# A nanobody against the PqqA binding protein of Pseudomonas entomophila

A glutamate stands out on the PqqA binding protein of *Pseudomonas entomophila*: it sits at the end of a helix, placing a charge beside a hydrophobic patch. All structures and outcomes described here are computed predictions, untested by experiment.

Target sequence: MSFDRQQVPAWRPGYRFQYEPAQKGHVLLYPEGMIKLNDSAGLIGGLIDGQRSVAAIIDELQQQFPGVPEVADDIEQFMEVARAEHWITLA

Starting nanobody: EVQLVESGGGLVQPGGSLTLSCAASGFTISTKTMAWYRQAPGKKRELVAGILPGMFELYMDSVKGRFTISRDNAKNSVYLQMNSLRAEDTAVYYCATSIGGGFSTRESLLDLWGQGTLVTVSS

The predicted pose of the binder on its target:
């Protein structure tokens, strides 16, 4: 399943993206729980600002990681999961 | 034909540890959201932890820092490592997923459930 790459993700109210030093990685915090992100998810989540489109996030990470062929697929899967779990809005 | 089977439950003292296993058959777990739920006597089933495709481990506040979910794609299995167990962790633990699609850990969207494994934390 794919997204319209012109959509712009933003964290829903009550969800806080942050680096957690004890985990040496990023987490998403909300009132009922915590989501641990792996290194790739942390990079993607760090570019969610309510202003960058999915296409812009893909372009930026492809530039940072040339030769990683599945960057776009990983980003789209991130957005599919985050939407299904209602962590983000897509405008 | 599709099936989830939990194991590893038992009696343990407060502060102890257990590892629960959930073996899947009839389908491959590698691209699935897998969730652990628990139901204490007289209570509604509640989410404990989830592992979502490739990138996320979700934990409820009641277990974060004590429980760890993991996936072994080669064994087609999901695990719940439970440390620092407390009396309130006593429950039947269920593994669940959605065969019909989707990535949510929400109970109403999970259509395949195991039989459950009992964990009793008692001194």
């Amino acid at each position: 399943m794919s997204f319209d790459r012109q959509q712009v993700p933003a964290w829903r109210p009550g969800y806080r993206f942050q680096y957690e030093p004890a985990q040496k990685g990023h987490v998403l915090l909300y009132p009922e729980g915590m989501i641990k992100l792996n290194d790739s998810a942390g990079l993607i989540g760090g570019l969610i600002d309510g202003q960058r489109s999915v296409a812009a996030i893909i372009d930026e990470l492809q530039q940072q990681f040339p030769g990683v062929p599945e960057v776009a697929d990983d980003i789209e899967q991130f957005m599919e999961v985050a939407r299904a779990e209602h962590w983000i809005t897509l405008a | 034909e599709v099936q989830l089977v939990e194991s590893g439950g038992g009696l343990v003292q407060p502060g102890g540890s257990l590892t629960l296993s959930c073996a899947a058959s009839g389908f491959t777990i590698s691209t699935k959201t897998m969730a652990w739920y628990r139901q204490a006597p007289g209570k509604k089933r509640e989410l404990v932890a989830g592992i979502l495709p490739g990138m996320f481990e979700l934990y409820m506040d009641s277990v974060k820092g004590r429980f760890t979910i993991s996936r072994d794609n080669a064994k087609n299995s999901v695990y719940l490592q439970m440390n620092s167990l407390r009396a309130e962790d006593t429950a039947v633990y269920y593994c669940a997923t959605s065969i019909g699609g989707g990535f949510s850990t929400r109970e109403s969207l999970l259509d395949l459930w195991g039989q459950g494994t009992l964990v009793t934390v008692s001194s």

Numbering is sequential along each chain, not by an antibody scheme. The glutamate, target Glu85, meets both CDR2 and CDR3 of the binder. CDR2 also covers the patch and pairs its backbone with the target strand around Met34 and Lys36. Each mutant is made from, and compared with, the current lead, initially this starting nanobody.

## 1. Met55 to Tyr

Binder Met55, in CDR2, shares a backbone hydrogen bond with target Asn38 and rests against Ala41 and Phe78. With tyrosine here, the mutant scores far below the current lead. No reliable pose emerges, perhaps because a rigid ring cannot fit where flexible methionine does.

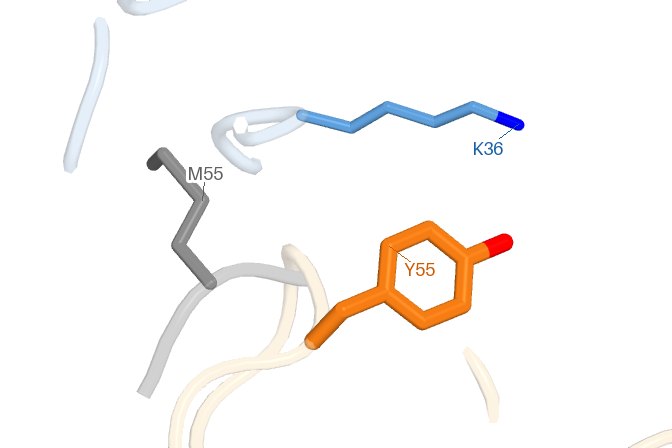
Met55 (gray) to Tyr (orange) near target Lys36 (blue), with the old binder overlaid on the new pose. Only one of the repeated predictions is pictured each time, with dashes for its possible hydrogen bonds; some don't hold up in repeat predictions, and the text doesn't count them.

## 2. Arg106 to Tyr

In CDR3, binder Arg106 lies against target His86 and hydrogen-bonds to it. Tyrosine is predicted to diminish binding sharply. The binder's placement becomes uncertain, suggesting that this edge of the site accommodates a bulky ring poorly.

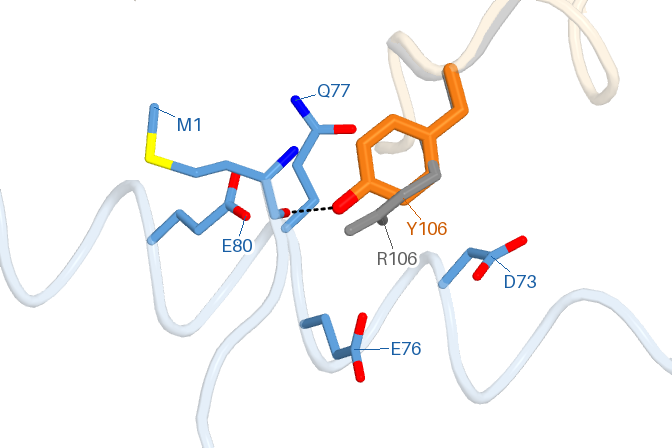
Arg106 to Tyr, overlaid on the new pose, with target Met1, Asp73, Glu76, Gln77 and Glu80.

## 3. Phe103 to Pro

Proline replaces CDR3's Phe103, which leans on Glu80 and Val81 of the target helix. The mutant ranks worse. Proline reaches the same residues, but binder Thr105 no longer presses against target Glu85, so the constrained backbone may shift the loop.

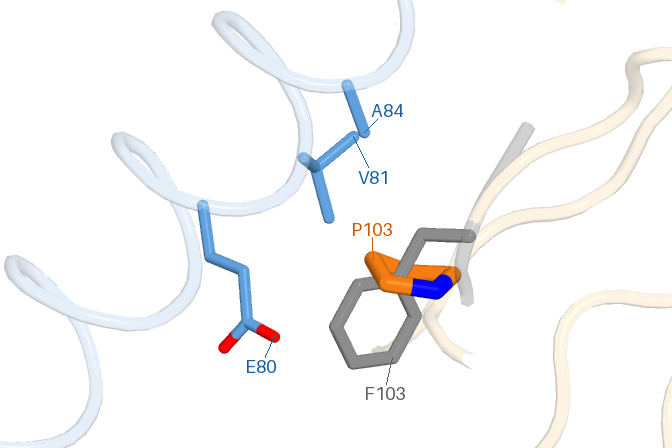
Phe103 to Pro beside target Glu80, Val81 and Ala84.

## 4. Pro53 to Asn, Phe56 to Tyr, Arg106 to His

Binder Pro53 touches target Gln77, and Arg106 touches His86. Binder Phe56 nestles in the hydrophobic patch among Ile35, Leu37, Ala41, Phe78, Val81 and Trp87. The combination probably comes out behind in the prediction.

Asn53 makes no stable contact, and His106 only grazes the target. Tyr56 hydrogen-bonds to target Glu85 but leaves Leu37, Ala41 and Phe78. Its hydroxyl may draw the ring away from the patch, though no replacement is isolated.

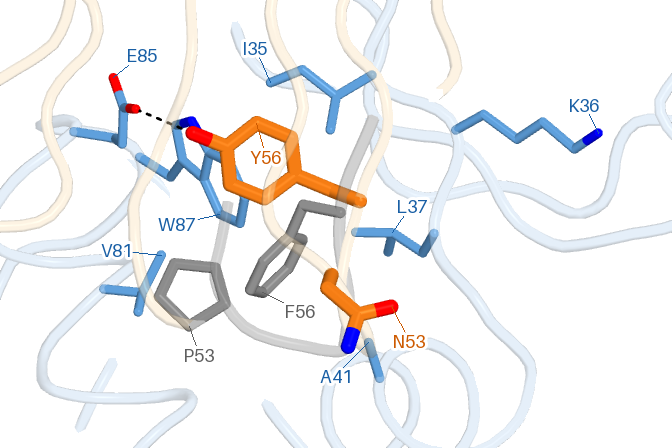
Phe56 to Tyr and Pro53 to Asn, with target residues including Ile35, Leu37, Val81 and Glu85.

## 5. Thr105 to Lys

CDR3's Thr105 hydrogen-bonds to target Glu85 through both backbone and side chain. The lysine mutant ranks far worse and finds no dependable pose. A complementary charge on a long chain apparently cannot substitute for a short, well-placed hydroxyl.

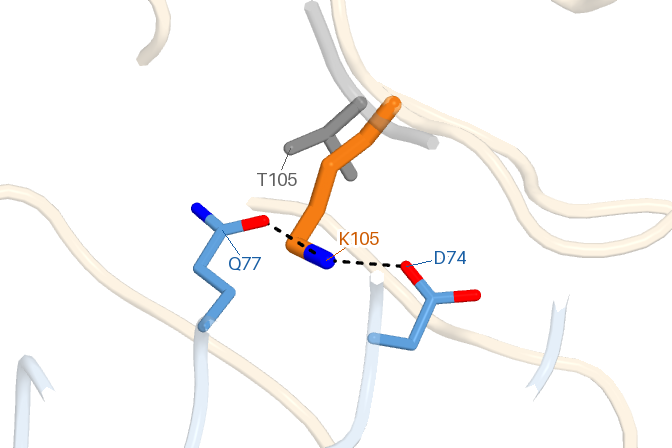
Thr105 to Lys, overlaid on the new pose, near target Asp74 and Gln77.

## 6. Leu52 to Arg, Gly54 to Tyr, Phe56 to Val

Within CDR2, Leu52 contacts target Val81 and Glu85, the Gly54 backbone bonds to target Asn38, and Phe56 fills the patch. Together these replacements score far below the current lead, still the starting nanobody. The pose is unresolved. Valine may underfill the patch while the larger residues crowd its rim, but their effects cannot be separated.

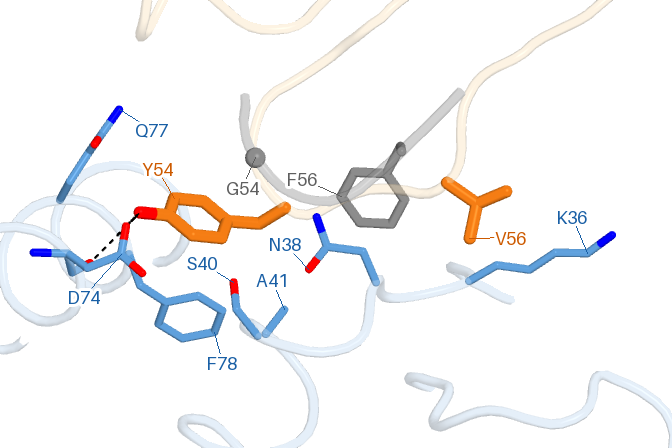
Gly54 to Tyr and Phe56 to Val, overlaid on the new pose, with target residues including Asn38, Ala41 and Phe78.

## 7. Leu52 to Tyr, Leu58 to Ala, Glu107 to Leu

Binder Leu52 sits against target Val81 and Glu85, and Leu58 against target Ile35, while CDR3's Glu107 has no consistent partner. This mutant is predicted to boost binding and becomes the current lead.

Tyr52 keeps leucine's contacts, reaches target Trp87 and hydrogen-bonds to Glu85, which also gains a salt bridge with binder Arg106. Ala58 merely brushes the strand, and Leu107 finds no lasting contact. Tyrosine plausibly suits a boundary between hydrophobic and charged surface, but the credit belongs to the set.

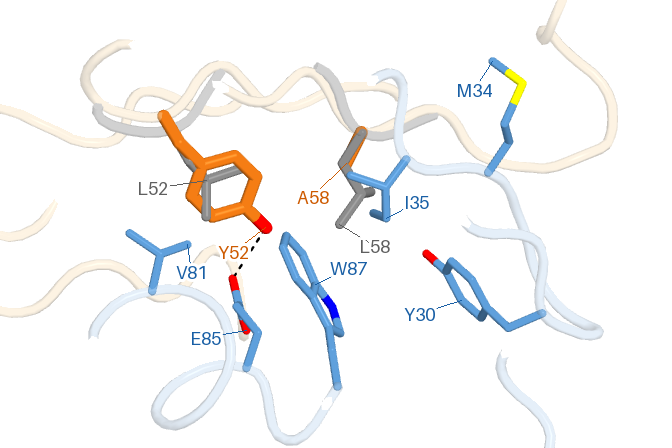
Leu52 to Tyr and Leu58 to Ala, with target Tyr30, Met34, Ile35, Val81, Glu85 and Trp87.

## 8. Arg106 to Pro

Besides its salt bridge, binder Arg106 now touches target His86 and bonds to the backbone of Ala84 and Glu85. Proline comes out ahead in the prediction and is carried forward.

Pro106 rests on target Ala84. Binder Phe103 and Ser104 gain packing along the helix, although Ser104 and the Thr105 backbone lose hydrogen bonds to Glu85. A compact residue that restricts the backbone may settle CDR3 against the helix in a way that aromatic rings do not.

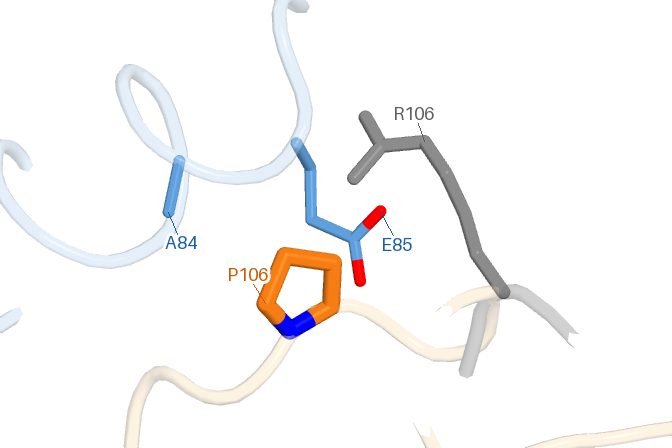
Arg106 to Pro, overlaid on the new pose, beside target Ala84 and Glu85.

## 9. Lys32 to Leu

Binder Lys32, in CDR1, has no regular contact with the target. With leucine, the design ranks far worse. Leu32 has no target partner either, while binder Tyr52 loses target Trp87 amid other CDR2 shifts. The contacts do not explain so large a drop; lysine may support the loops indirectly.

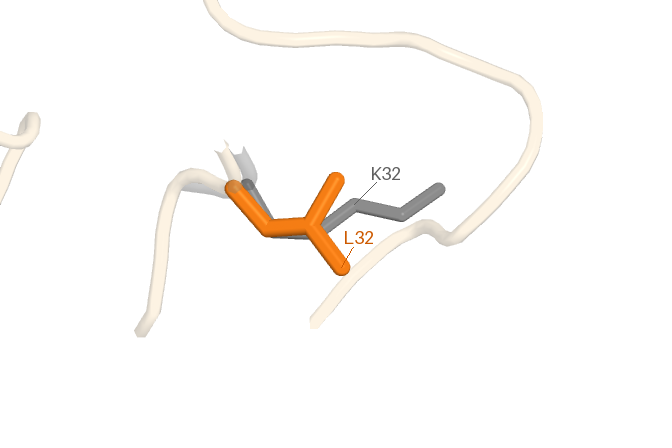
Lys32 to Leu, with no target residue near enough to draw.

## 10. Leu107 to Glu

In the current lead, the backbone of binder Leu107 hydrogen-bonds to target Glu85. Restoring glutamate is predicted to diminish binding greatly. No trustworthy pose remains, possibly because the new carboxylate and Glu85 repel each other.

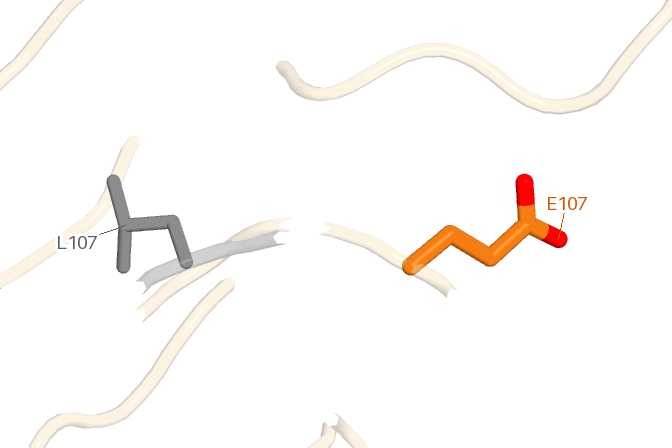
Leu107 to Glu, overlaid on the new pose, with no target residue within drawing range.

## 11. Gly54 to Asn

Binder Gly54 now only skims target Asn38. Asparagine scores above the current lead and is kept. It lightly touches target Asn38, Asp74 and Gln77, while binder Pro53 loses a backbone bond to Gln77. A small amide may suit this polar rim, but no firm contact explains the gain.

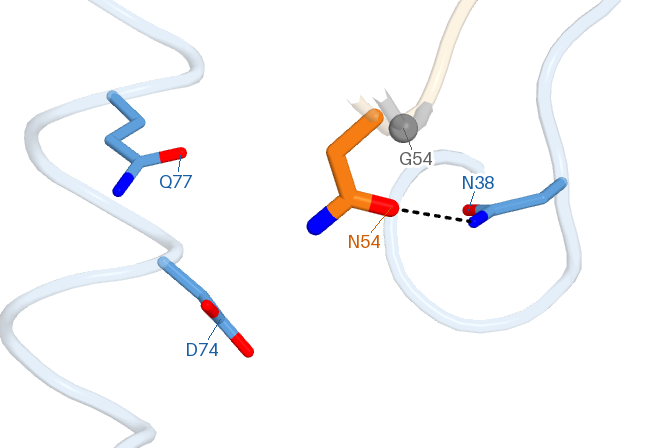
Gly54 to Asn among target Asn38, Asp74 and Gln77.

## 12. Tyr52 to Leu, Ala58 to Arg, Phe103 to Pro

Binder Tyr52 engages target Val81, Glu85 and Trp87, Ala58 grazes Met34 and Ile35, and Phe103 lies along Gln77, Glu80 and Val81. The mutant comes out far behind in the prediction, without a settled pose. Losing both aromatic rings from the helix is a plausible cause, though arginine may contribute.

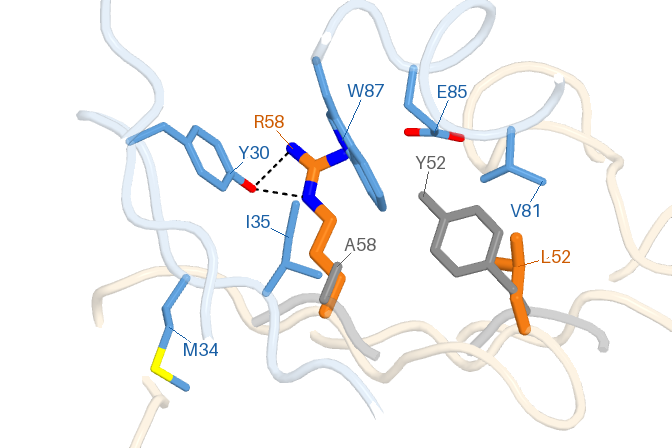
Tyr52 to Leu and Ala58 to Arg, with target residues including Met34, Ile35, Glu85 and Trp87.

## 13. Tyr52 to Phe

This replacement removes only the hydroxyl through which binder Tyr52 bonds to target Glu85. The mutant scores below the current lead. Phe52 still contacts target Val81, Glu85 and Trp87, suggesting that the hydrogen bond adds something beyond the ring's packing.

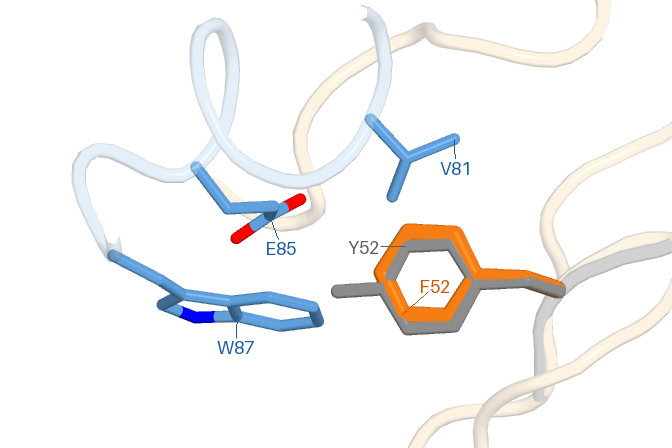
Tyr52 to Phe against target Val81, Glu85 and Trp87.

## 14. Asn54 to Tyr

Binder Asn54 sits loosely by target Asn38, Asp74 and Gln77. Tyrosine ranks far worse, leaving the pose in doubt. Since glycine and asparagine are accommodated and both Tyr54 mutants fare badly, the rim probably lacks room for a large ring.

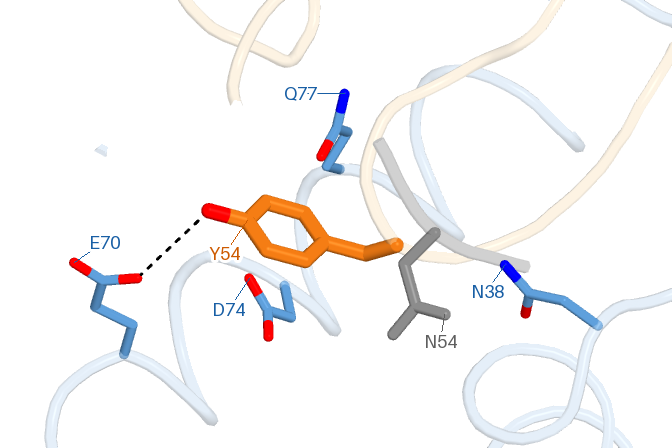
Asn54 to Tyr, overlaid on the new pose, near target Asn38, Glu70, Asp74 and Gln77.

## What the target asks of a binder

Mutant 11 is the best design and ranks far better than the start. It carries Leu52 to Tyr, Gly54 to Asn, Leu58 to Ala, Arg106 to Pro and Glu107 to Leu.

Final sequence: EVQLVESGGGLVQPGGSLTLSCAASGFTISTKTMAWYRQAPGKKRELVAGIYPNMFEAYMDSVKGRFTISRDNAKNSVYLQMNSLRAEDTAVYYCATSIGGGFSTPLSLLDLWGQGTLVTVSS

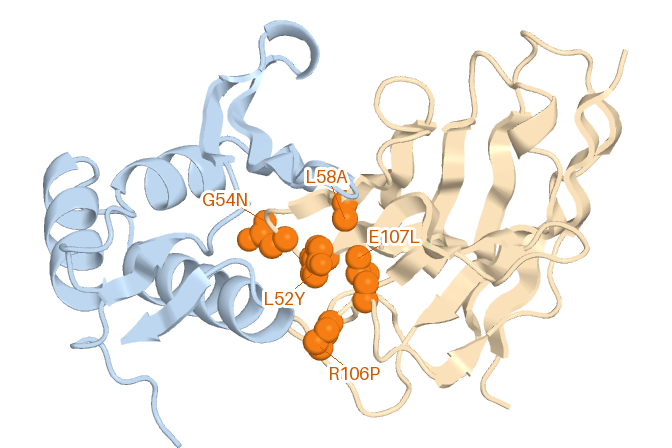
The final complex, with the target pale blue, the binder pale orange and the changed side chains as orange spheres.

The predictions favor a binder whose backbone at Met55, Glu57, Tyr59 and Asp61 pairs with target Asn38, Lys36, Met34 and Glu32, respectively. Flexible Met55 and nonpolar Phe56 cover the hydrophobic patch, while Tyr52 offers its ring to target Val81 and Trp87 and its hydroxyl to Glu85. Binder position 54 prefers a small polar side chain. Along the helix, the favored CDR3 has aromatic Phe103, short polar Thr105, compact Pro106 and uncharged Leu107.

In the binder, the predictions disfavor tyrosine at 54, 55 or 106, proline at 103, lysine at 105 and glutamate at 107. They also favor lysine over leucine at 32, even though neither holds on to the target.